Q: The target is a PAS domain-containing protein from Nisaea.

Target sequence: MQRKQATGIDDLDWVLGYWRSLRRDRIMPSRRDFDPTDIPPKILPHLLLVEVQDGNRFLYRIHGTAHVEAAGWDMTGSYLHELPERGGYRDYIVGIYERLLDEKAPLFTESTIHWKEYVSRSTQRLMMPFSNDGSTVHHVLSVQMFEFVSSDDRLKLNLSDFEGFGETQRYVVHG

Starting binder: GVKRGIGKAWRIMLAYLAMYEGQGNKPAAAISEKHYNKMKALYDRVDGLPLRDAGDALVIIYIKFISEIAKEAAAQ

Backbone model:
């Protein structure tokens, strides 16, 4: 897998720098080090926080409002594996989390999502692991941007309109 | 820890409330007061919550506050 120093996307790279500052000399920072008041307000709606339970269960603890608007519902309190499967997308997302747990380092992905009536949008995601014991990933903080989103975007795409996806980039980001 | 972070977020929301009241921005002041009250309630009960739940509530309340303020500002 290719490794890079940054994403080239300012808001993602800001949070990457923040994650690095929390980590200090460890492999990963602790969840307790994360303080949402440190994050620029424009970035906060794009955050997701997932708890890793039993090494392989992924619980959405925090679902940022920009992601809720894009997904069409608030997934807070849901397990990833309990969501409806749509054309392999759930298994794809599970696979990204599993890779992150193995890498124990930030992971960048870019993909295109396709909806009914020929609506297609790109999304960029930076995932950053957190550990309460220094070795096992216990939380994943993600920042996700949607190409189509604007302040006046009234297009709320829901899971029933989902038709497919394609990953266009994936790489580990040096911690 | 978590209780200190809740207190910090609470003081930020109070500062926003004071600022918007001084500007006469009633919609933004109302948003600030709503979330200030939620954060204050969390602060008052935090010692009886699991740390995980308290920490998540802090982040959720704060994200919603900031998002609603941003939406209000865009509507101005």
């Amino acid at each position: 897998m290719q490794r890079k120093q940054a994403t080239g996307i300012d808001d993602l790279d800001w949070v990457l720098g923040y994650w690095r500052s929390l980590r200090r000399d460890r492999i990963m920072p602790s969840r307790r080090d994360f303080d949402p008041t440190d994050i620029p307000p424009k970035i906060l709606p794009h955050l997701l926080l997932v708890e890793v339970q039993d090494g392989n269960r992924f619980l959405y603890r925090i679902h940022g409002t920009a992601h809720v608007e894009a997904a069409g519902w608030d997934m807070t309190g849901s397990y990833l594996h309990e969501l409806p499967e749509r054309g392999g997308y759930r298994d794809y997302i599970v696979g990204i989390y599993e890779r992150l747990l193995d890498e124990k380092a930030p992971l960048f992905t870019e993909s295109t999502i396709h909806w009914k009536e020929y609506v297609s949008r790109s999304t960029q995601r930076l995932m950053m692991p957190f550990s309460n014991d220094g070795s096992t990933v216990h939380h994943v903080l993600s920042v996700q941007m949607f190409e189509f989103v604007s302040s006046d975007d009234r297009l709320k795409l829901n899971l029933s309109d989902f038709e497919g996806f394609g990953e266009t980039q994936r790489y580990v980001v040096h911690g | 820890g978590v209780k200190r972070g809740i207190g910090k977020a609470w003081r930020i929301m109070l500062a926003y409330l004071a600022m918007y009241e001084g500007q006469g921005n009633k919609p933004a002041a109302a948003i600030s007061e709503k979330h200030y009250n939620k954060m204050k309630a969390l602060y008052d009960r935090v010692d009886g919550l699991p740390l995980r739940d308290a920490g998540d509530a802090l982040v959720i309340i704060y994200i919603k506050f900031i998002s609603e303020i941003a939406k209000e500002a865009a509507a101005q």

A: Every structure and outcome here is computed by a prediction model, and nothing is measured in a lab.

Q: What does D53S/I60L do?

A: On binder helix 3, Asp53 forms a salt bridge with target Arg61, and Ile60 rests against target Ile62. Predicted binding is far weaker, and the model cannot place the binder reliably. Losing the charge pair may matter, but the two effects cannot be separated. The starting design remains the baseline.

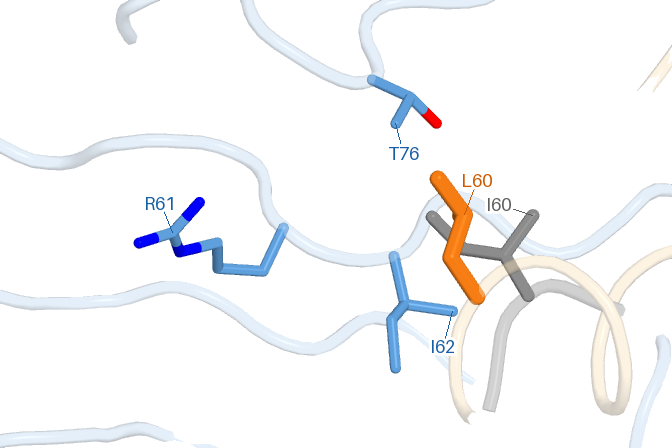
I60L near target Arg61 and Ile62, with the old side chain gray, the new one orange and target residues blue. In every panel, a dashed line is a polar contact in that particular model; a bond that most other predictions lack is treated as absent in the text.

Q: How about K8I/D53E/I63F?

A: Binder Lys8, on helix 1, pairs with target Asp35 and Asp38 and hydrogen-bonds to Thr37. Binder Asp53 pairs with target Arg61, and Ile63 touches target Leu44. The variant comes out far behind in the prediction, with no dependable arrangement. Isoleucine cannot replace lysine's polar bonds, which is one plausible cause.

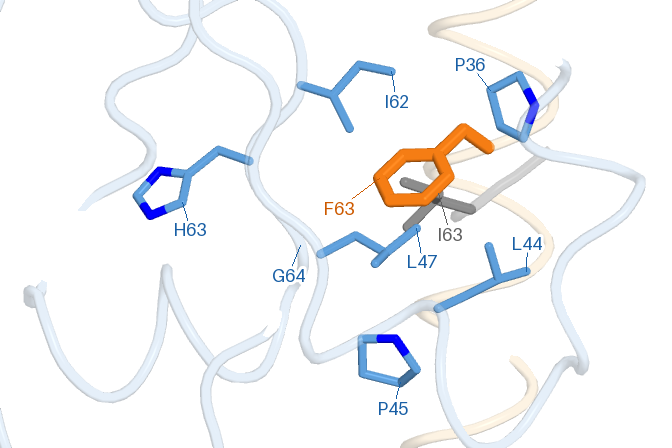
I63F among target Leu44, Pro45, Leu47 and Ile62.

Q: What happens with G5K alone?

A: Gly5, on binder helix 1, has no consistent contact with the target. Predicted affinity increases, and G5K joins the baseline. Lys5 hydrogen-bonds to the backbone of target Arg32 and Phe34 and lies against Asp35. A side chain here probably helps by reaching surface that glycine cannot, and it may also steady the helix.

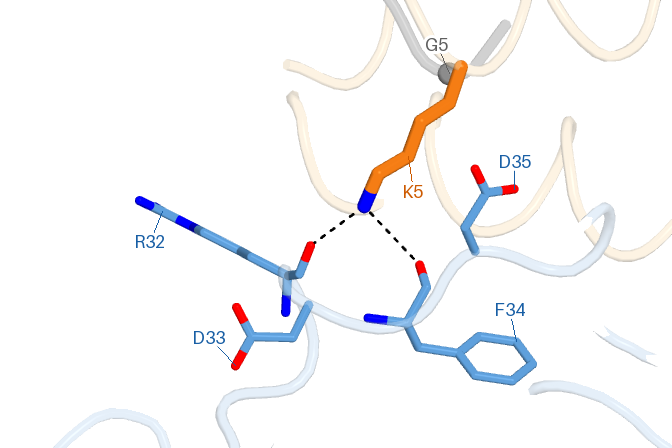
G5K beside target Arg32, Phe34 and Asp35.

Q: And A28L/Y62F?

A: Ala28, on binder helix 2, makes no lasting target contact, while Tyr62, on helix 3, sits against target Pro36, Thr37 and Leu44. The pair is predicted to weaken binding greatly and is dropped. No trustworthy complex emerges, so contacts cannot show whether the missing hydroxyl or the added leucine is responsible.

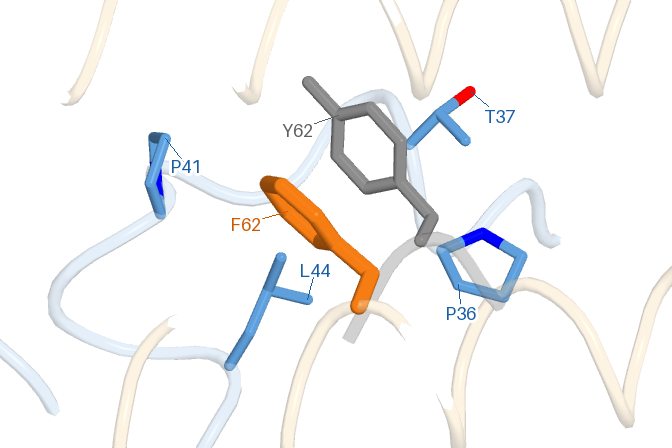
Y62F with target Pro36, Thr37, Pro41 and Leu44.

Q: What does K5V change?

A: Binder Lys5 bonds to the backbone of target Arg32 and Phe34 and touches Asp35. Predicted binding is about the same, so the baseline keeps lysine. Val5 retains only the Asp35 contact, which suggests that having a side chain here matters more than those hydrogen bonds.

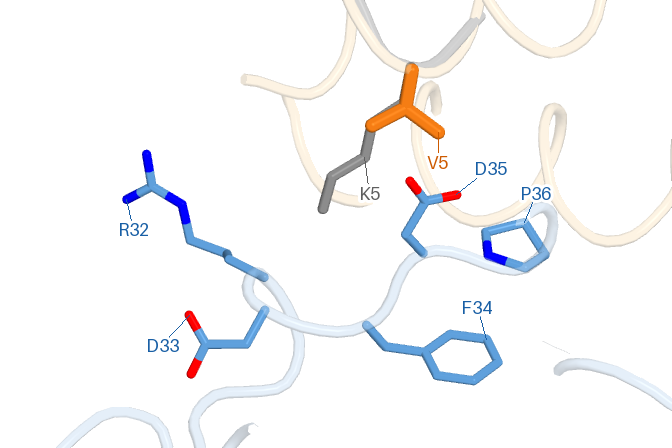
K5V next to target Arg32, Phe34 and Asp35.

Q: How does K8D/D56Q/I66N fare?

A: In the binder, Lys8 pairs with target Asp35 and Asp38, Asp56 pairs with target Arg31 and Arg61, and Ile66 covers target Pro41 and Leu44. Predicted affinity decreases sharply, and the binder's position becomes uncertain. Each substitution could contribute, since together they put an acid near acids, remove a charge facing arginines and make a hydrophobic contact polar.

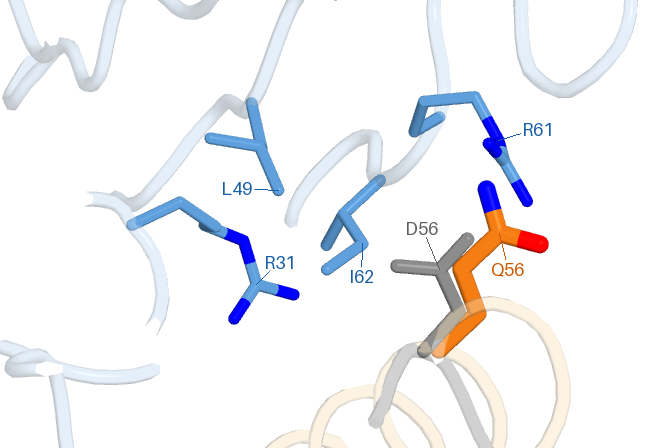
D56Q, laid onto the earlier design's pose, near target Arg31 and Arg61.

Q: What about V59W by itself?

A: Val59, on binder helix 3, nestles against target Phe34, Pro36 and Ile62. Tryptophan is expected to reduce affinity greatly, and the model settles on no clear placement. The likely reason is size: this hydrophobic patch seems to lack room for an indole ring.

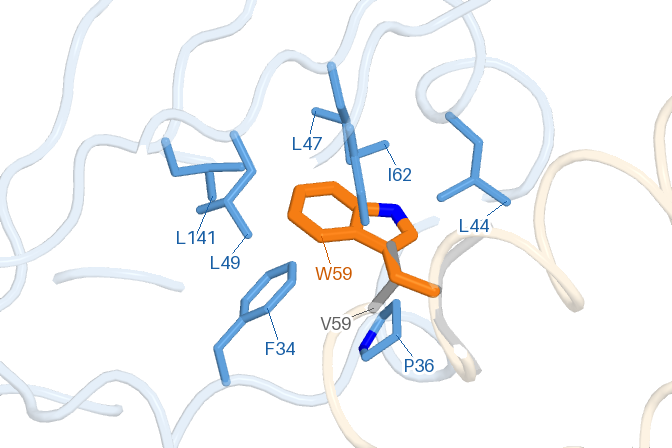
V59W amid target Phe34, Pro36, Leu47 and Ile62.

Q: What comes of I12K/L58F/I63L?

A: Binder Ile12 touches target Thr37, Leu58 touches target Pro36, and Ile63 meets target Leu44 and Leu47 in this baseline. Predicted binding is much weaker. Lys12 still reaches Thr37 and Phe58 spans Pro36 and Thr37, but Leu63 keeps only Leu44, and binder Lys8 loses its hydrogen bond to Thr37. Crowding around that threonine is a possible cause, though no single substitution can be blamed.

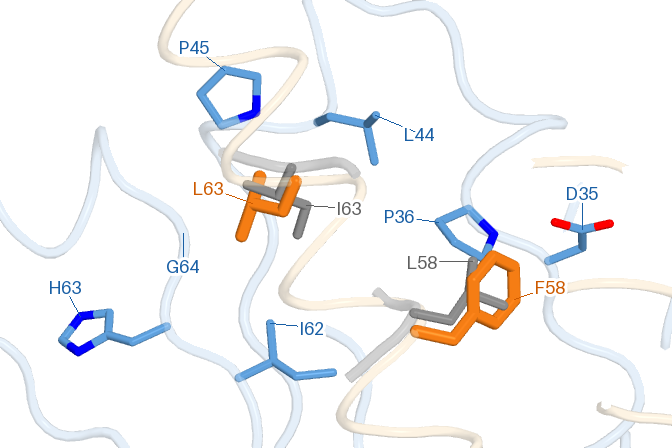
I63L and L58F with target Pro36, Leu44 and Ile62.

Q: And a round with K8N/R52H/D53Y?

A: Binder Lys8 bonds to target Asp35, Thr37 and Asp38. On binder helix 3, Arg52 pairs with target Glu51 but lies close to the like-charged target Arg61, which binder Asp53 now only grazes. This set comes out far behind in the prediction, without a reliable structure. Losing the lysine's salt bridges may be part of the cause.

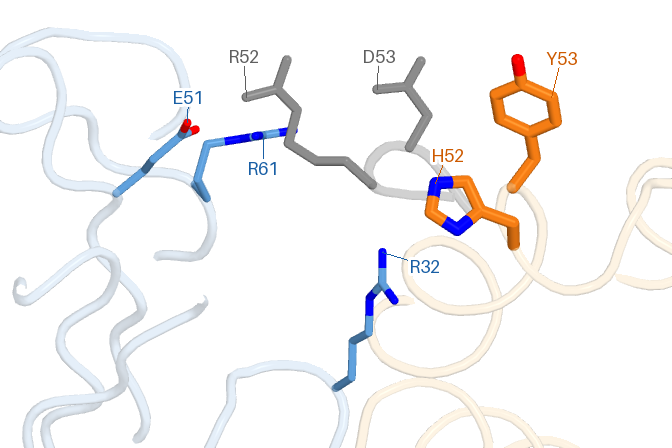
R52H and D53Y, overlaid on the earlier design's pose, near target Arg32, Glu51 and Arg61.

Q: How does K8Q/Y62E/I63L compare?

A: Besides Lys8 and its salt bridges, this replaces binder Tyr62, which lies on target Pro36, Thr37 and Leu44, and Ile63, which lies on target Leu44 and Leu47. Predicted affinity decreases steeply, and no convincing complex forms in the model. Glutamate probably suits that largely nonpolar surface poorly, although its effect is not isolated.

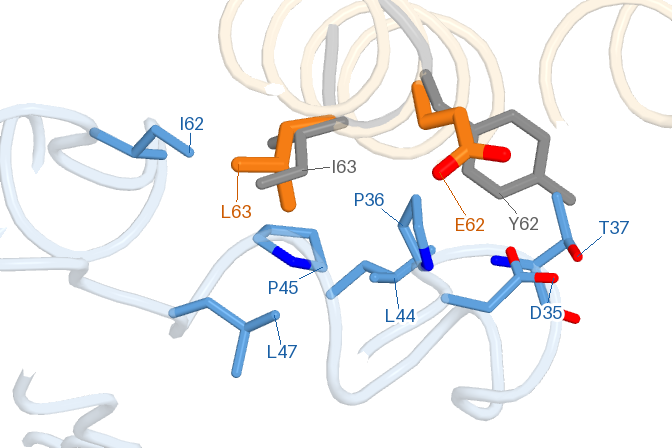
I63L and Y62E, placed on the earlier design's pose, by target Pro36, Thr37 and Leu44.

Q: What does A9L/R52Y do?

A: Binder Ala9 just brushes target Thr37, and Arg52 sits against target Glu51 and Arg61. The pair is predicted to weaken binding greatly. Leu9 still only brushes Thr37, and Tyr52 leans on target Arg31, giving up the Glu51 salt bridge. Binder Lys64 gains a bridge to target Asp74, but Lys8 loses its bridges and Lys5 its bond to target Arg32. Helix 1 may have shifted off its site.

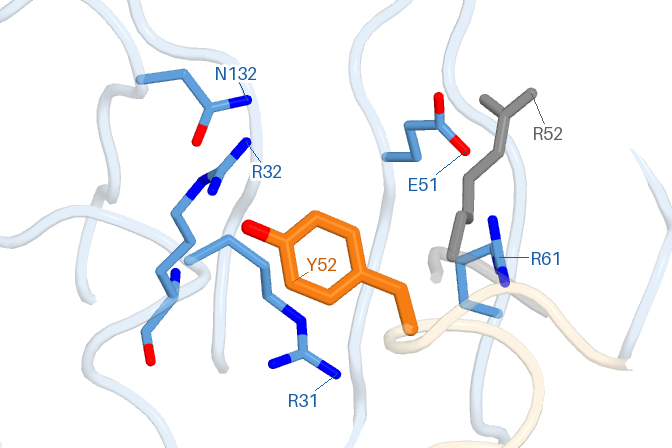
R52Y among target Arg31, Arg32, Glu51 and Arg61.

Q: What about V59L/I63Y/I66Y?

A: All lie on binder helix 3: Val59 meets target Phe34, Pro36 and Ile62, Ile63 meets target Leu44 and Leu47, and Ile66 meets target Pro41 and Leu44. Predicted binding is weaker, so the baseline still carries only G5K. Leu59 and Tyr66 keep the same partners, while Tyr63 touches target Leu44, Ile62 and Gly64. Binder Lys8 loses its bridge to target Asp35, perhaps because the added bulk changes how the binder sits.

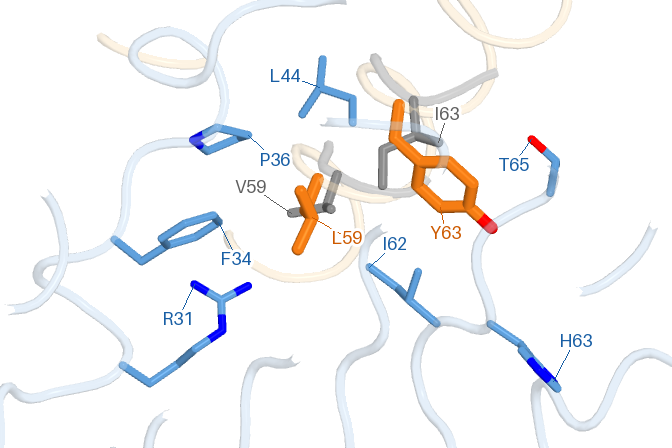
V59L and I63Y against target Phe34, Pro36, Leu44 and Ile62.

Q: And K8T/S67L?

A: Binder Lys8 pairs with target Asp35 and Asp38, while Ser67 touches target Pro45 and hydrogen-bonds to Thr65. These substitutions are expected to reduce affinity greatly, and the binding geometry is left unresolved. Threonine has no charge and leucine has no hydroxyl, so either loss could matter.

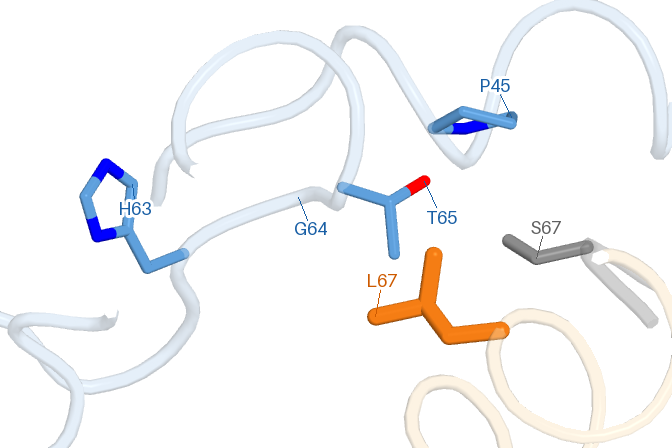
S67L close to target Pro45, Gly64 and Thr65.

Q: What happens with W10M/A28L/R52D?

A: Binder Trp10 and Ala28 have no regular target partners, and Arg52 pairs with target Glu51 while lying near target Arg61. Predicted binding is far stronger, and all three substitutions enter the baseline. Met10 and Leu28 form no steady contacts, and Asp52 only skims target Arg31, Arg61 and His139, so direct contacts explain little. An acid near those arginines plausibly turns repulsion into attraction, though the other substitutions could act through the binder's fold. Since A28L is tolerated here, Y62F becomes the likelier cause of the earlier A28L/Y62F result.

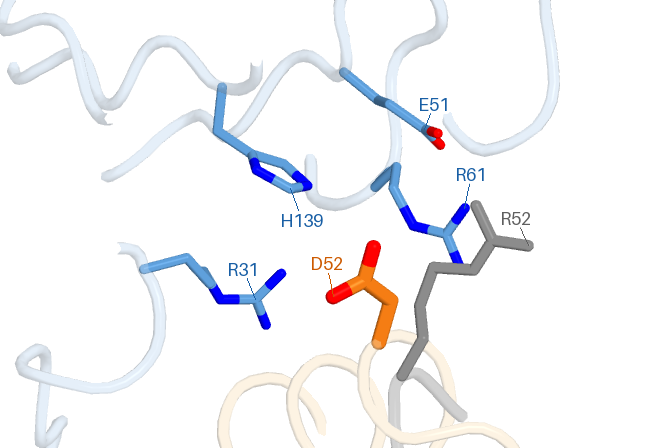
R52D with target Arg31, Glu51, Arg61 and His139.

Q: What does K8Q do alone?

A: Binder Lys8 still bridges to target Asp35 and Asp38 and hydrogen-bonds to Thr37. Predicted affinity decreases, so lysine stays. Gln8 makes only glancing contact with Thr37. This round isolates the position and suggests that a neutral polar side chain cannot stand in for a positive charge beside these aspartates.

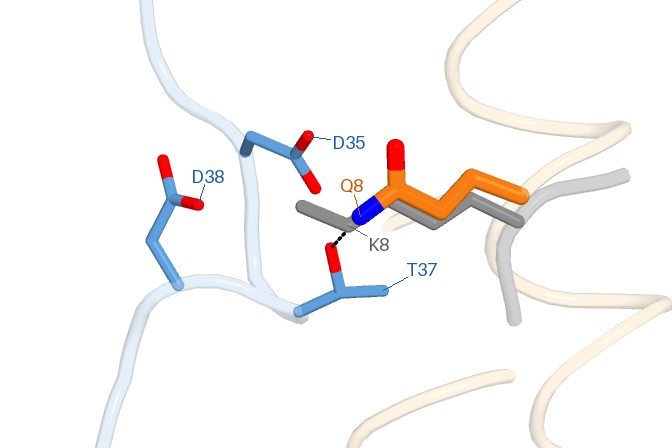
K8Q facing target Asp35, Thr37 and Asp38.

Q: How does G55Y/I63M fare?

A: On binder helix 3, Gly55 scarcely reaches target Arg31, and Ile63 rests on target Leu44. The variant comes out ahead in the prediction and becomes the baseline. Tyr55 lies against target Arg31 and Arg32 and hydrogen-bonds to the Arg32 backbone, while Met63 spreads across target Leu44, Pro45, Gly64 and Thr65. Binder Asp52 gains a salt bridge to target Arg31, though Lys5 loses its bond to target Phe34. Aromatic rings pack well against arginine and methionine bends to fit uneven surfaces, so either or both may help.

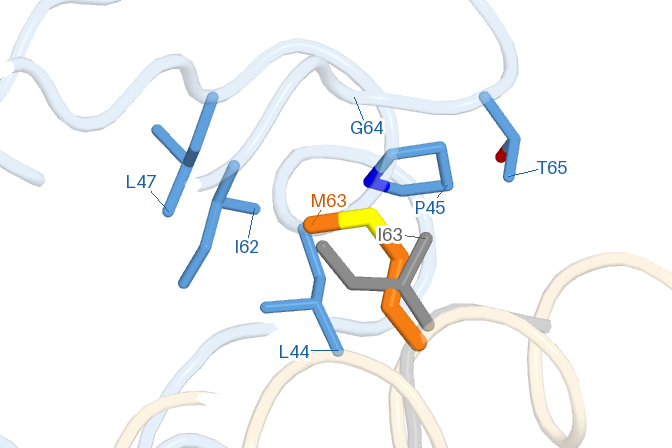
I63M alongside target Leu44, Pro45, Gly64 and Thr65.

Q: Which design is best overall?

A: The one carrying G5K/W10M/A28L/R52D/G55Y/I63M. Its predicted binding is far stronger than that of the start, and its interface is modelled with confidence.

Final binder: GVKRKIGKAMRIMLAYLAMYEGQGNKPLAAISEKHYNKMKALYDRVDGLPLDDAYDALVIIYMKFISEIAKEAAAQ

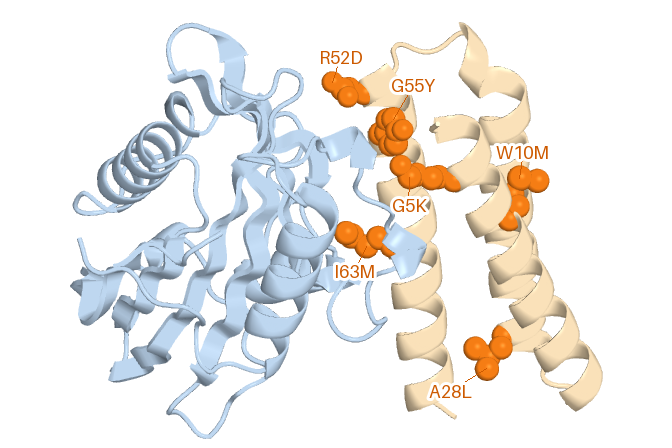
The whole final complex, with the target pale blue, the binder pale orange and side chains that differ from the start as orange spheres.

Q: What does this target want from a binder?

A: The predictions favor a hydrophobic face on binder helix 3, flanked by complementary charges. Binder Val59, Tyr62, Met63 and Ile66 cover the patch formed by target Phe34, Pro36, Pro41, Leu44 and Ile62, supported by binder Leu58 and Ile60. Position 59 appears to need a compact side chain, and tyrosine is the safest choice at 62. Flexible methionine at 63 is favored together with tyrosine at 55, while Ser67 supplies a hydrogen bond to target Thr65.

On helix 1, the predictions favor lysine at 8, facing target Asp35 and Asp38, and lysine or valine over glycine at 5. Aspartates at binder positions 52, 53 and 56 complement target Arg31, Arg32 and Arg61.

The clearest things to avoid are tryptophan at 59 and loss of the positive charge at 8, as each is predicted to weaken binding alone. Making the hydrophobic face polar, enlarging several of its residues at once and removing the binder's acids also look unfavorable, though that evidence comes only from combined substitutions.